# Nanobody substitutions against an MmcQ/YjbR family protein

The target was an MmcQ/YjbR family DNA-binding protein from Pseudonocardiaceae.

Target sequence: MSSAEEGGASVDARLMDLMDRGYKFLHPRDGEGRVVAVVGIRAHGSVIDVLRLDAEDDVVAFRVPGDESNVLEPRKMLWRCRGEAHEVLDELLSLADDYLNADGTPVKGCWVPGEGGRAKWLAPAR

Starting nanobody, numbered sequentially: QVQLQESGGGLVQPGGSLRLSCSASGSDFRILAMGWYRQALGKQRELVANINMDGMTDYIDSVKGRFTISRDNAKNMVYLQMNSLKPEDTAVYFCNAGVIFRRRFRRPTSYWGQGTQVTVSS

Here is the predicted structure of the unmutated complex.
């Protein structure tokens, strides 16, 4: 019984912390209905923060400008972190919010992938 | 291990309503991605509605405006309210739970209920 089991419970707690901060979550599924990744998205201030968790040891997070039309293929990254879940989630939870002092136009939302390949509009976090 | 049990199916006339329920146990319900699928006789199982851990929902076009998926995290329940039912909605409806991966190189895991029959017939 390894730290991986304890890491899993701790990962769940950190994901709930992100949800409490206003992250919205996408759960891409394969053709058999199995969840293959967890994607968290929070549009706030003039930026969009994105988390992609493929496994507890295969996680990436990044911040992109709020005018990004496709957060999955961004033209510019303002910040990026890749690694295992504890490291990436802790860095993301520590990342300063972009409030009224941001230089950009406030983000009004973003398009994200929906079920069946359809895009879905995601409103900004409050 | 997640255990799912559906209820609420039955026979109803076109235009009628049914509410399907799915109880979940055996895992932290808040982090589950929940969904309803259906399988009509002789067809492949298809997604009907999906609700993410944060409450975001998605629907196939043929049920939009008629079906509503919801979750009650305090009771570990997922619901599918089905209104304006049509004969083409006849199928076995399955509750589905997707779990978050714990380790790389593990096959993704999904849990299914036993299914509940919905029959829409005049």
């Amino acid at each position: 019984m390894s730290s991986a089991e304890e890491g899993g419970a701790s990962v769940d707690a950190r994901l709930m912390d992100l949800m409490d901060r206003g992250y919205k979550f996408l759960h891409p599924r394969d053709g058999e209905g199995r969840v293959v990744a967890v994607v968290g998205i929070r549009a706030h201030g003039s930026v969009i923060d994105v988390l992609r968790l493929d496994a507890e040891d295969d996680v990436v997070a990044f911040r992109v400008p709020g005018d990004e039309s496709n957060v999955l293929e961004p033209r510019k990254m303002l910040w990026r972190c890749r690694g295992e879940a504890h490291e990436v989630l802790d860095e993301l939870l520590s990342l300063a919010d972009d409030y009224l002092n941001a230089d950009g136009t406030p983000v009004k939302g973003c398009w994200v992938p929906g079920e069946g390949g359809r895009a879905k509009w995601l409103a900004p976090a409050r | 291990q997640v255990q799912l049990q559906e209820s609420g199916g039955g026979l109803v006339q076109p235009g009628g309503s049914l509410r399907l329920s799915c109880s979940a146990s055996g895992s932290d319900f808040r982090i589950l991605a929940m969904g309803w699928y259906r399988q009509a006789l002789g067809k492949q199982r298809e997604l009907v509605a999906n609700i993410n851990m944060d409450g975001m929902t998605d629907y196939i076009d043929s049920v939009k405006g008629r079906f509503t998926i919801s979750r009650d995290n305090a009771k570990n329940m997922v619901y599918l309210q089905m209104n304006s039912l049509k004969p083409e909605d006849t199928a076995v409806y399955f509750c589905n739970a997707g779990v978050i991966f714990r380790r790389r190189f593990r096959r993704p895991t999904s849990y299914w209920g036993q299914g509940t029959q919905v029959t829409v017939s005049s």

All structures and effects described here were computed, and none was measured experimentally.

## CDR1, CDR2 and neighbouring CDR3 positions

The first step combined R30K in CDR1 with P108Q in CDR3. R30 had rested against target M16, and P108 against target R34 and V36. The pair was predicted to impair binding relative to the starting design, which remained the baseline. No reliable pose emerged, though losing proline's rigidity may have loosened CDR3.

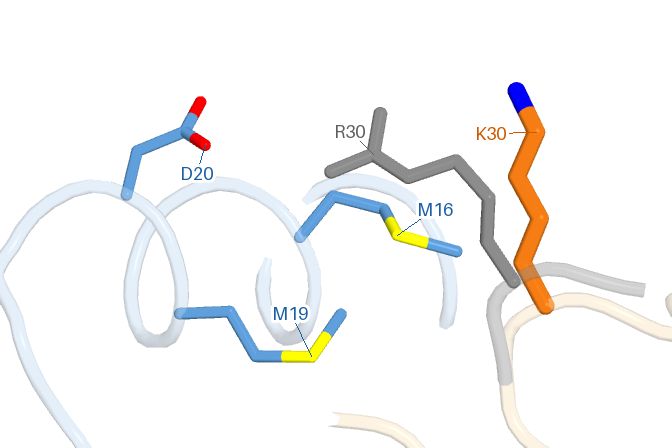
R30K near target M16, M19 and D20, with the old side chain gray, the new one orange and target residues blue. Throughout, dashed lines are the polar contacts of just the one model drawn; the description keeps to bonds found in a majority of the models.

Step 2 made N52S and D54Y in CDR2. Both original residues hydrogen-bonded to the backbone of target F25. N52 also bonded to target H27, while D54 lay against target M19 and K24. These substitutions were predicted to destabilize the complex severely, and the binder could not be placed with confidence. Serine may have been too short to keep the bonds, or tyrosine too bulky beside the target strand.

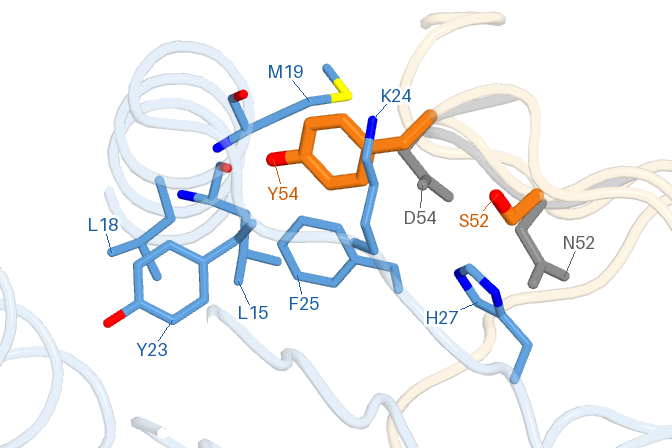
D54Y and N52S, laid onto the earlier pose, near target M19, K24, F25 and H27.

Step 3 introduced A33R and G98S. A33 in CDR1 touched target H27 and bonded through its backbone to target R29, while G98 in CDR3 grazed target R29 and V35. Binding was predicted to diminish sharply. The pose was uncertain, but both substitutions added bulk, and one put positive charge near a target arginine.

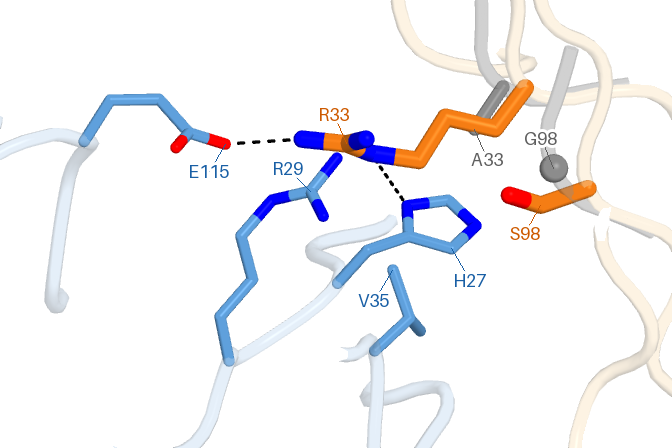
A33R and G98S near target H27, R29 and V35.

Step 4 paired D28A with N52V. D28 in CDR1 only brushed target M16, whereas N52 bonded to target F25 and H27. The change was predicted to impair binding greatly and left no dependable pose. Valine's side chain cannot form hydrogen bonds, which made position 52 the likelier cause.

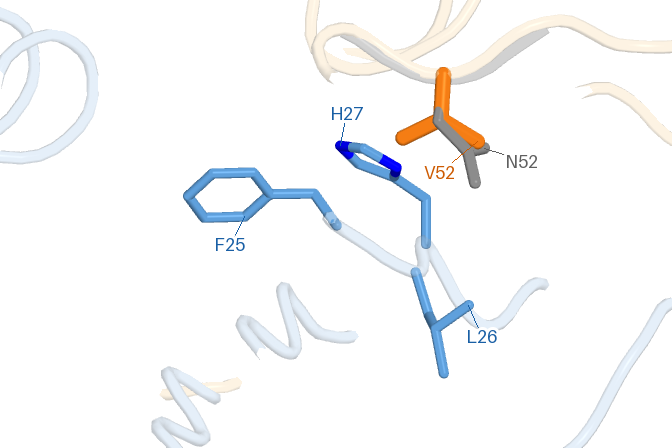
N52V, laid onto the earlier pose, near target F25, L26 and H27.

## The CDR3 arginines and the contacts along target Y23 to H27

In step 5, R102H and R107W replaced two CDR3 arginines. R102 had skimmed target E56, and R107 had no consistent partner. Together the substitutions were predicted to destabilize the complex. The binder's placement was unclear, and those sparse contacts did not explain the loss.

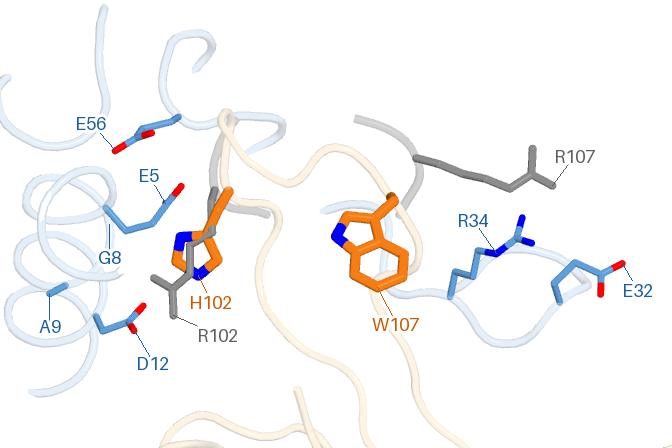
R102H and R107W with target D12, E32, R34 and E56.

Step 6 tested I31N and R102L. I31 in CDR1 sat against D12 and M16 on a target helix, while R102 had only its faint contact with target E56. The variant was predicted to diminish binding and had no trustworthy pose. Polar asparagine may have suited the methionine surface less well than isoleucine.

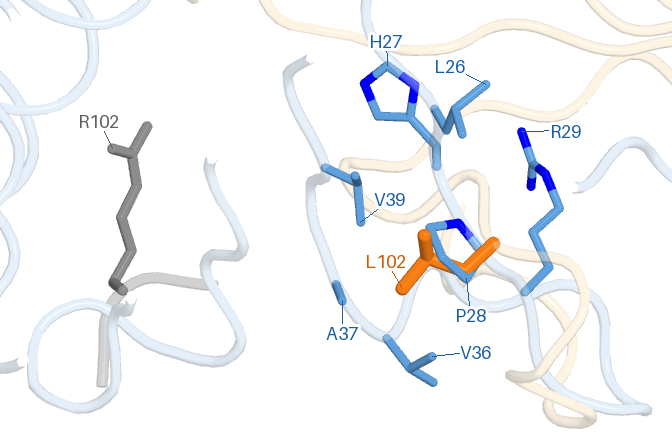
R102L, laid onto the earlier pose, with target H27, R29 and V36.

Step 7 made D54N and T57I in CDR2. D54 lay along target M19, K24 and F25, and the backbone of T57 bonded to target K120. Predicted binding was essentially unchanged, so the baseline was retained. I57 kept the backbone bond, which needs no particular side chain. N54 bonded to the backbone of target Y23 as well as F25, plausibly because an amide can donate hydrogen bonds. Nearby, binder D58 traded its bond to the backbone of target E115 for a salt bridge with target K120 and sat close to the like charge of E115. Gains and losses may have cancelled.

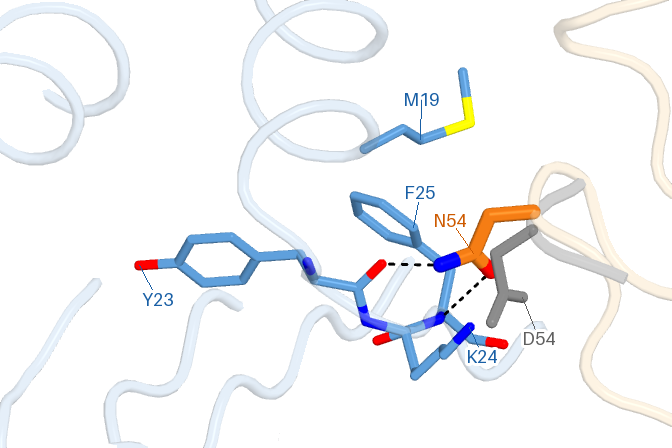
D54N beside target M19, Y23, K24 and F25.

Step 8 combined N52R with R102N, replacing the asparagine bonded to target F25 and H27 and the arginine at the fringe of target E56. This was predicted to impair binding, and the pose was unresolved. Like serine and valine, arginine probably could not reproduce the short amide's bonding geometry, although position 52 was never changed alone.

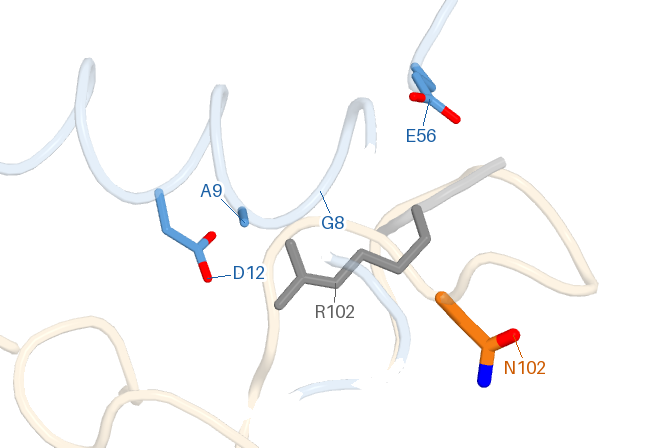
R102N near target G8, A9, D12 and E56.

Step 9 brought R103E and S110T into CDR3. R103 had grazed target A4 and A55, while S110 leaned on target R34 and bonded to the backbone of target G33. The pair was predicted to improve binding and became the baseline. E103 found no stable partner. T110 stayed against R34 but now bonded to the backbone of target V35, and binder R106 gained a salt bridge with target E56. Threonine's branching or the reduced positive charge may have helped the loop settle.

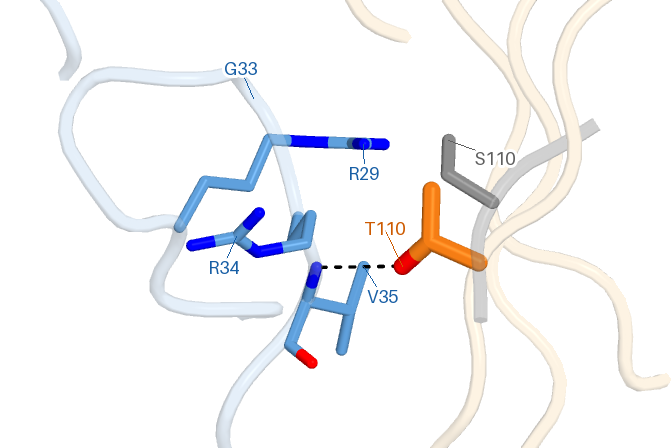
S110T beside target R29, G33, R34 and V35.

Step 10 applied D54Q and R107G. In the new baseline, D54 touched target M19 and K24, and R107 rested on target A55. The complex was predicted to be destabilized. Q54 added bonds to the backbone of target Y23 and F25, but G107 lost its contact, and binder N52 lost its packing against target F25 and H27 and its bond to H27. These losses apparently outweighed the new bonds.

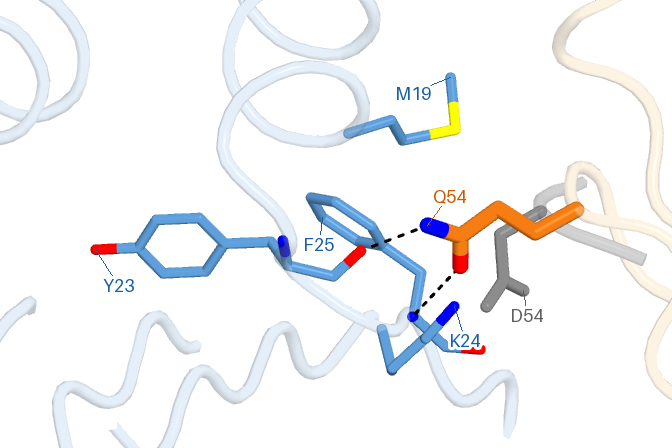
D54Q beside target M19, Y23, K24 and F25.

## CDR3 at target A55 and E56, and the surface around H27 and R29

Step 11 made G98A and R106P. G98 lay just within reach of target V35, while R106 held target E56 through packing, a salt bridge and a bond between backbones. The substitutions were predicted to diminish binding. A98 made fuller contact with V35, but P106 kept only the backbone bond, and binder D54 left target M19. The lost salt bridge was a plausible cause.

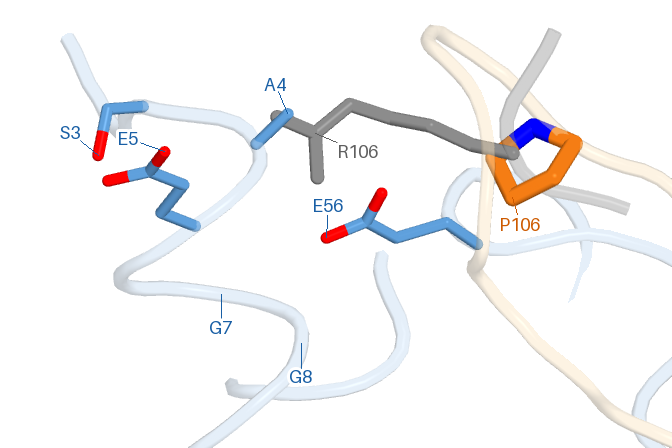
R106P near target A4, E5 and E56.

Step 12 paired F101L with R107G. F101 in CDR3 covered target V11, L53, A55 and E56, and R107 also touched A55. Binding was predicted to be impaired. L101 reached only A55, and G107 had no lasting contact. Binder R102 gained a salt bridge with target D12, but binder D61 lost one with target R118. The smaller side chains probably left this largely hydrophobic patch poorly covered.

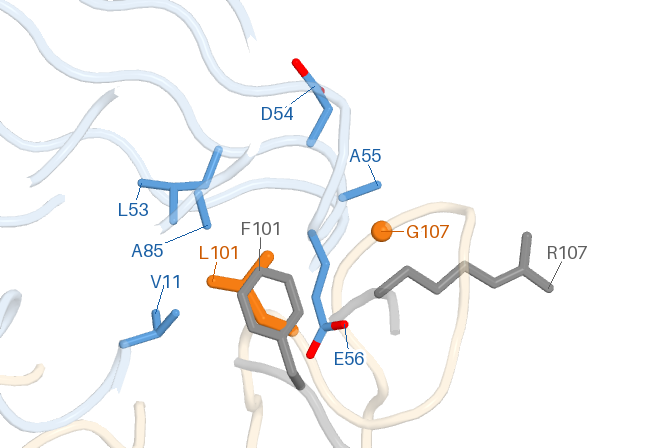
F101L and R107G near target V11, L53, A55 and E56.

Step 13 combined A33I with R107G, replacing residues that lay against target H27 and A55, respectively. This was predicted to destabilize the complex greatly, and no credible pose was found. As with arginine earlier, a larger residue at position 33 may have crowded the interface.

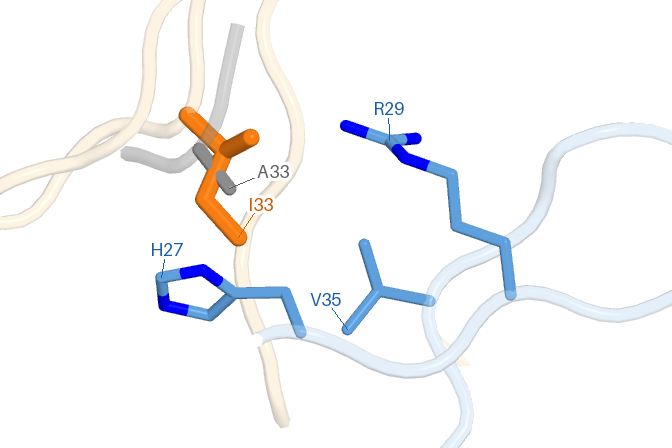
A33I near target H27, R29 and V35.

Step 14 made D54Q and R104D. D54 touched target M19 and K24, while R104 in CDR3 had no steady partner in this baseline. The pair was predicted to boost binding strongly and became the new baseline. Q54 again bonded to the backbone of target Y23 and F25, and D104 made no persistent contact. In CDR1, R30 gained a salt bridge with target D12 and L32 met target H27, although binder N50 lost its bond to target E115. Removing positive charge may have favored a different CDR3 arrangement. D54Q had also appeared in a losing pair, so its partner substitution seemed to matter, but neither was tested alone.

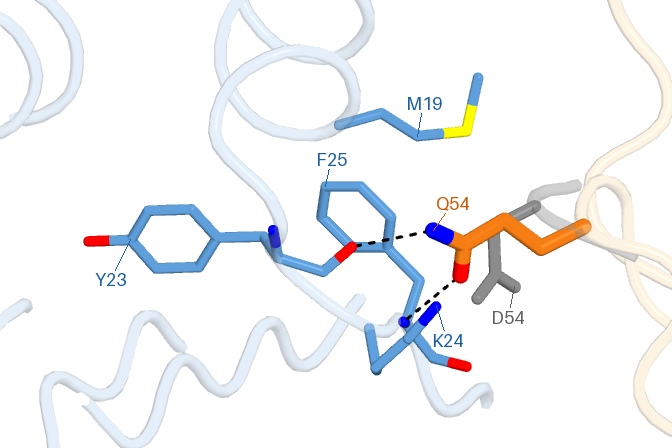
D54Q against target M19, Y23, K24 and F25.

Step 15 applied A33I and R107G to this baseline, where A33 still touched target H27 and R107 target A55. The pair was predicted to diminish binding greatly. I33 kept contact with H27, but binder L32 lost it, and binder R30 lost its salt bridge with target D12. G107 only skimmed target D54 and A55. Isoleucine may have displaced CDR1, while glycine may have loosened CDR3.

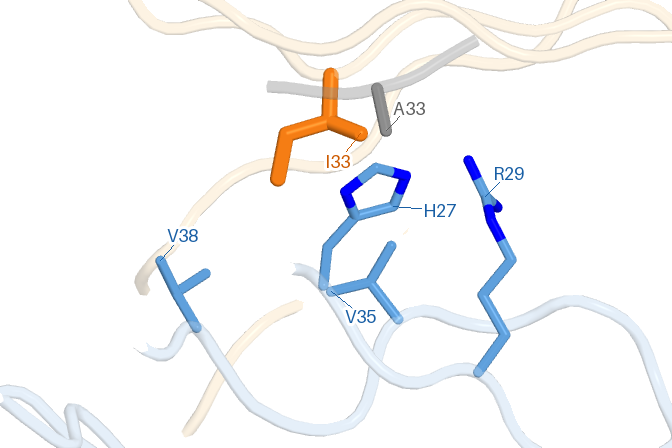
A33I beside target H27, R29, V35 and V38.

Step 16 introduced L32P and N50D. L32 nestled against target H27 and V38, while N50 in CDR2 bonded to target R29 and touched target E115. Binding was predicted to be severely impaired. D50 formed a salt bridge with R29 but no longer contacted E115, perhaps through charge repulsion. P32 scarcely reached H27, and binder N52 also lost its packing there. Proline may have distorted CDR1.

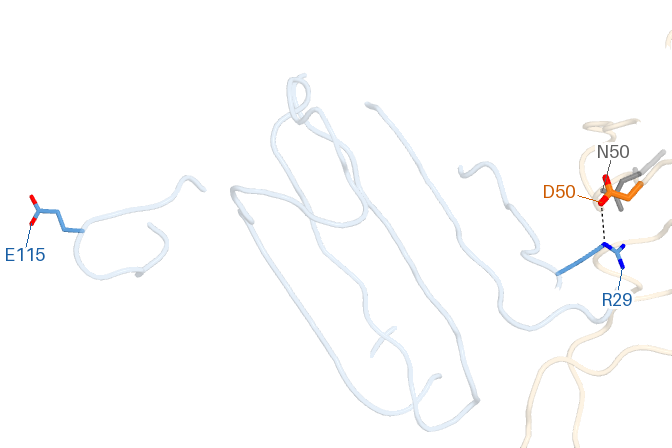
N50D near target R29 and E115.

## The interface as a whole

The best design came from step 14 and carried D54Q, R103E, R104D and S110T. It was predicted to bind far better than the start, with a confidently modelled interface.

Final nanobody: QVQLQESGGGLVQPGGSLRLSCSASGSDFRILAMGWYRQALGKQRELVANINMQGMTDYIDSVKGRFTISRDNAKNMVYLQMNSLKPEDTAVYFCNAGVIFREDFRRPTTYWGQGTQVTVSS

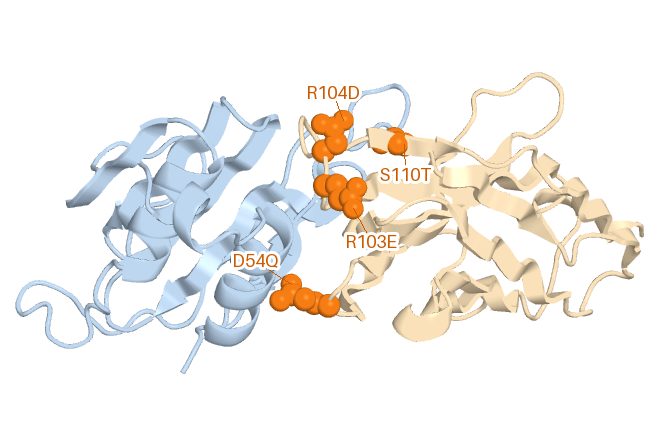
The final complex, with the target pale blue, the binder pale orange and the substituted side chains as orange spheres.

Because substitutions always came in pairs, preferences at single positions remained inferences. Along target Y23 to H27, the predictions favored binder amides, N52 and Q54, that could bond to the target backbone. They favored leucine at binder position 32 and a small alanine at 33 against target H27, with neutral N50 between target R29 and E115. T110 suited the target backbone at V35.

The patch at target V11, L53 and A55 appeared to suit an aromatic ring, supplied by binder F101 in an earlier model and F105 in the final one. Arginines were favored where they had partners: binder R30 and R102 at target D12, R106 at E56, and R107 against A55. The best design had acidic residues in place of the loosely engaged R103 and R104.

The predictions argued against bulk at binder position 33, proline at 32 or 106, glycine at 107, and loss of the asparagine at 52.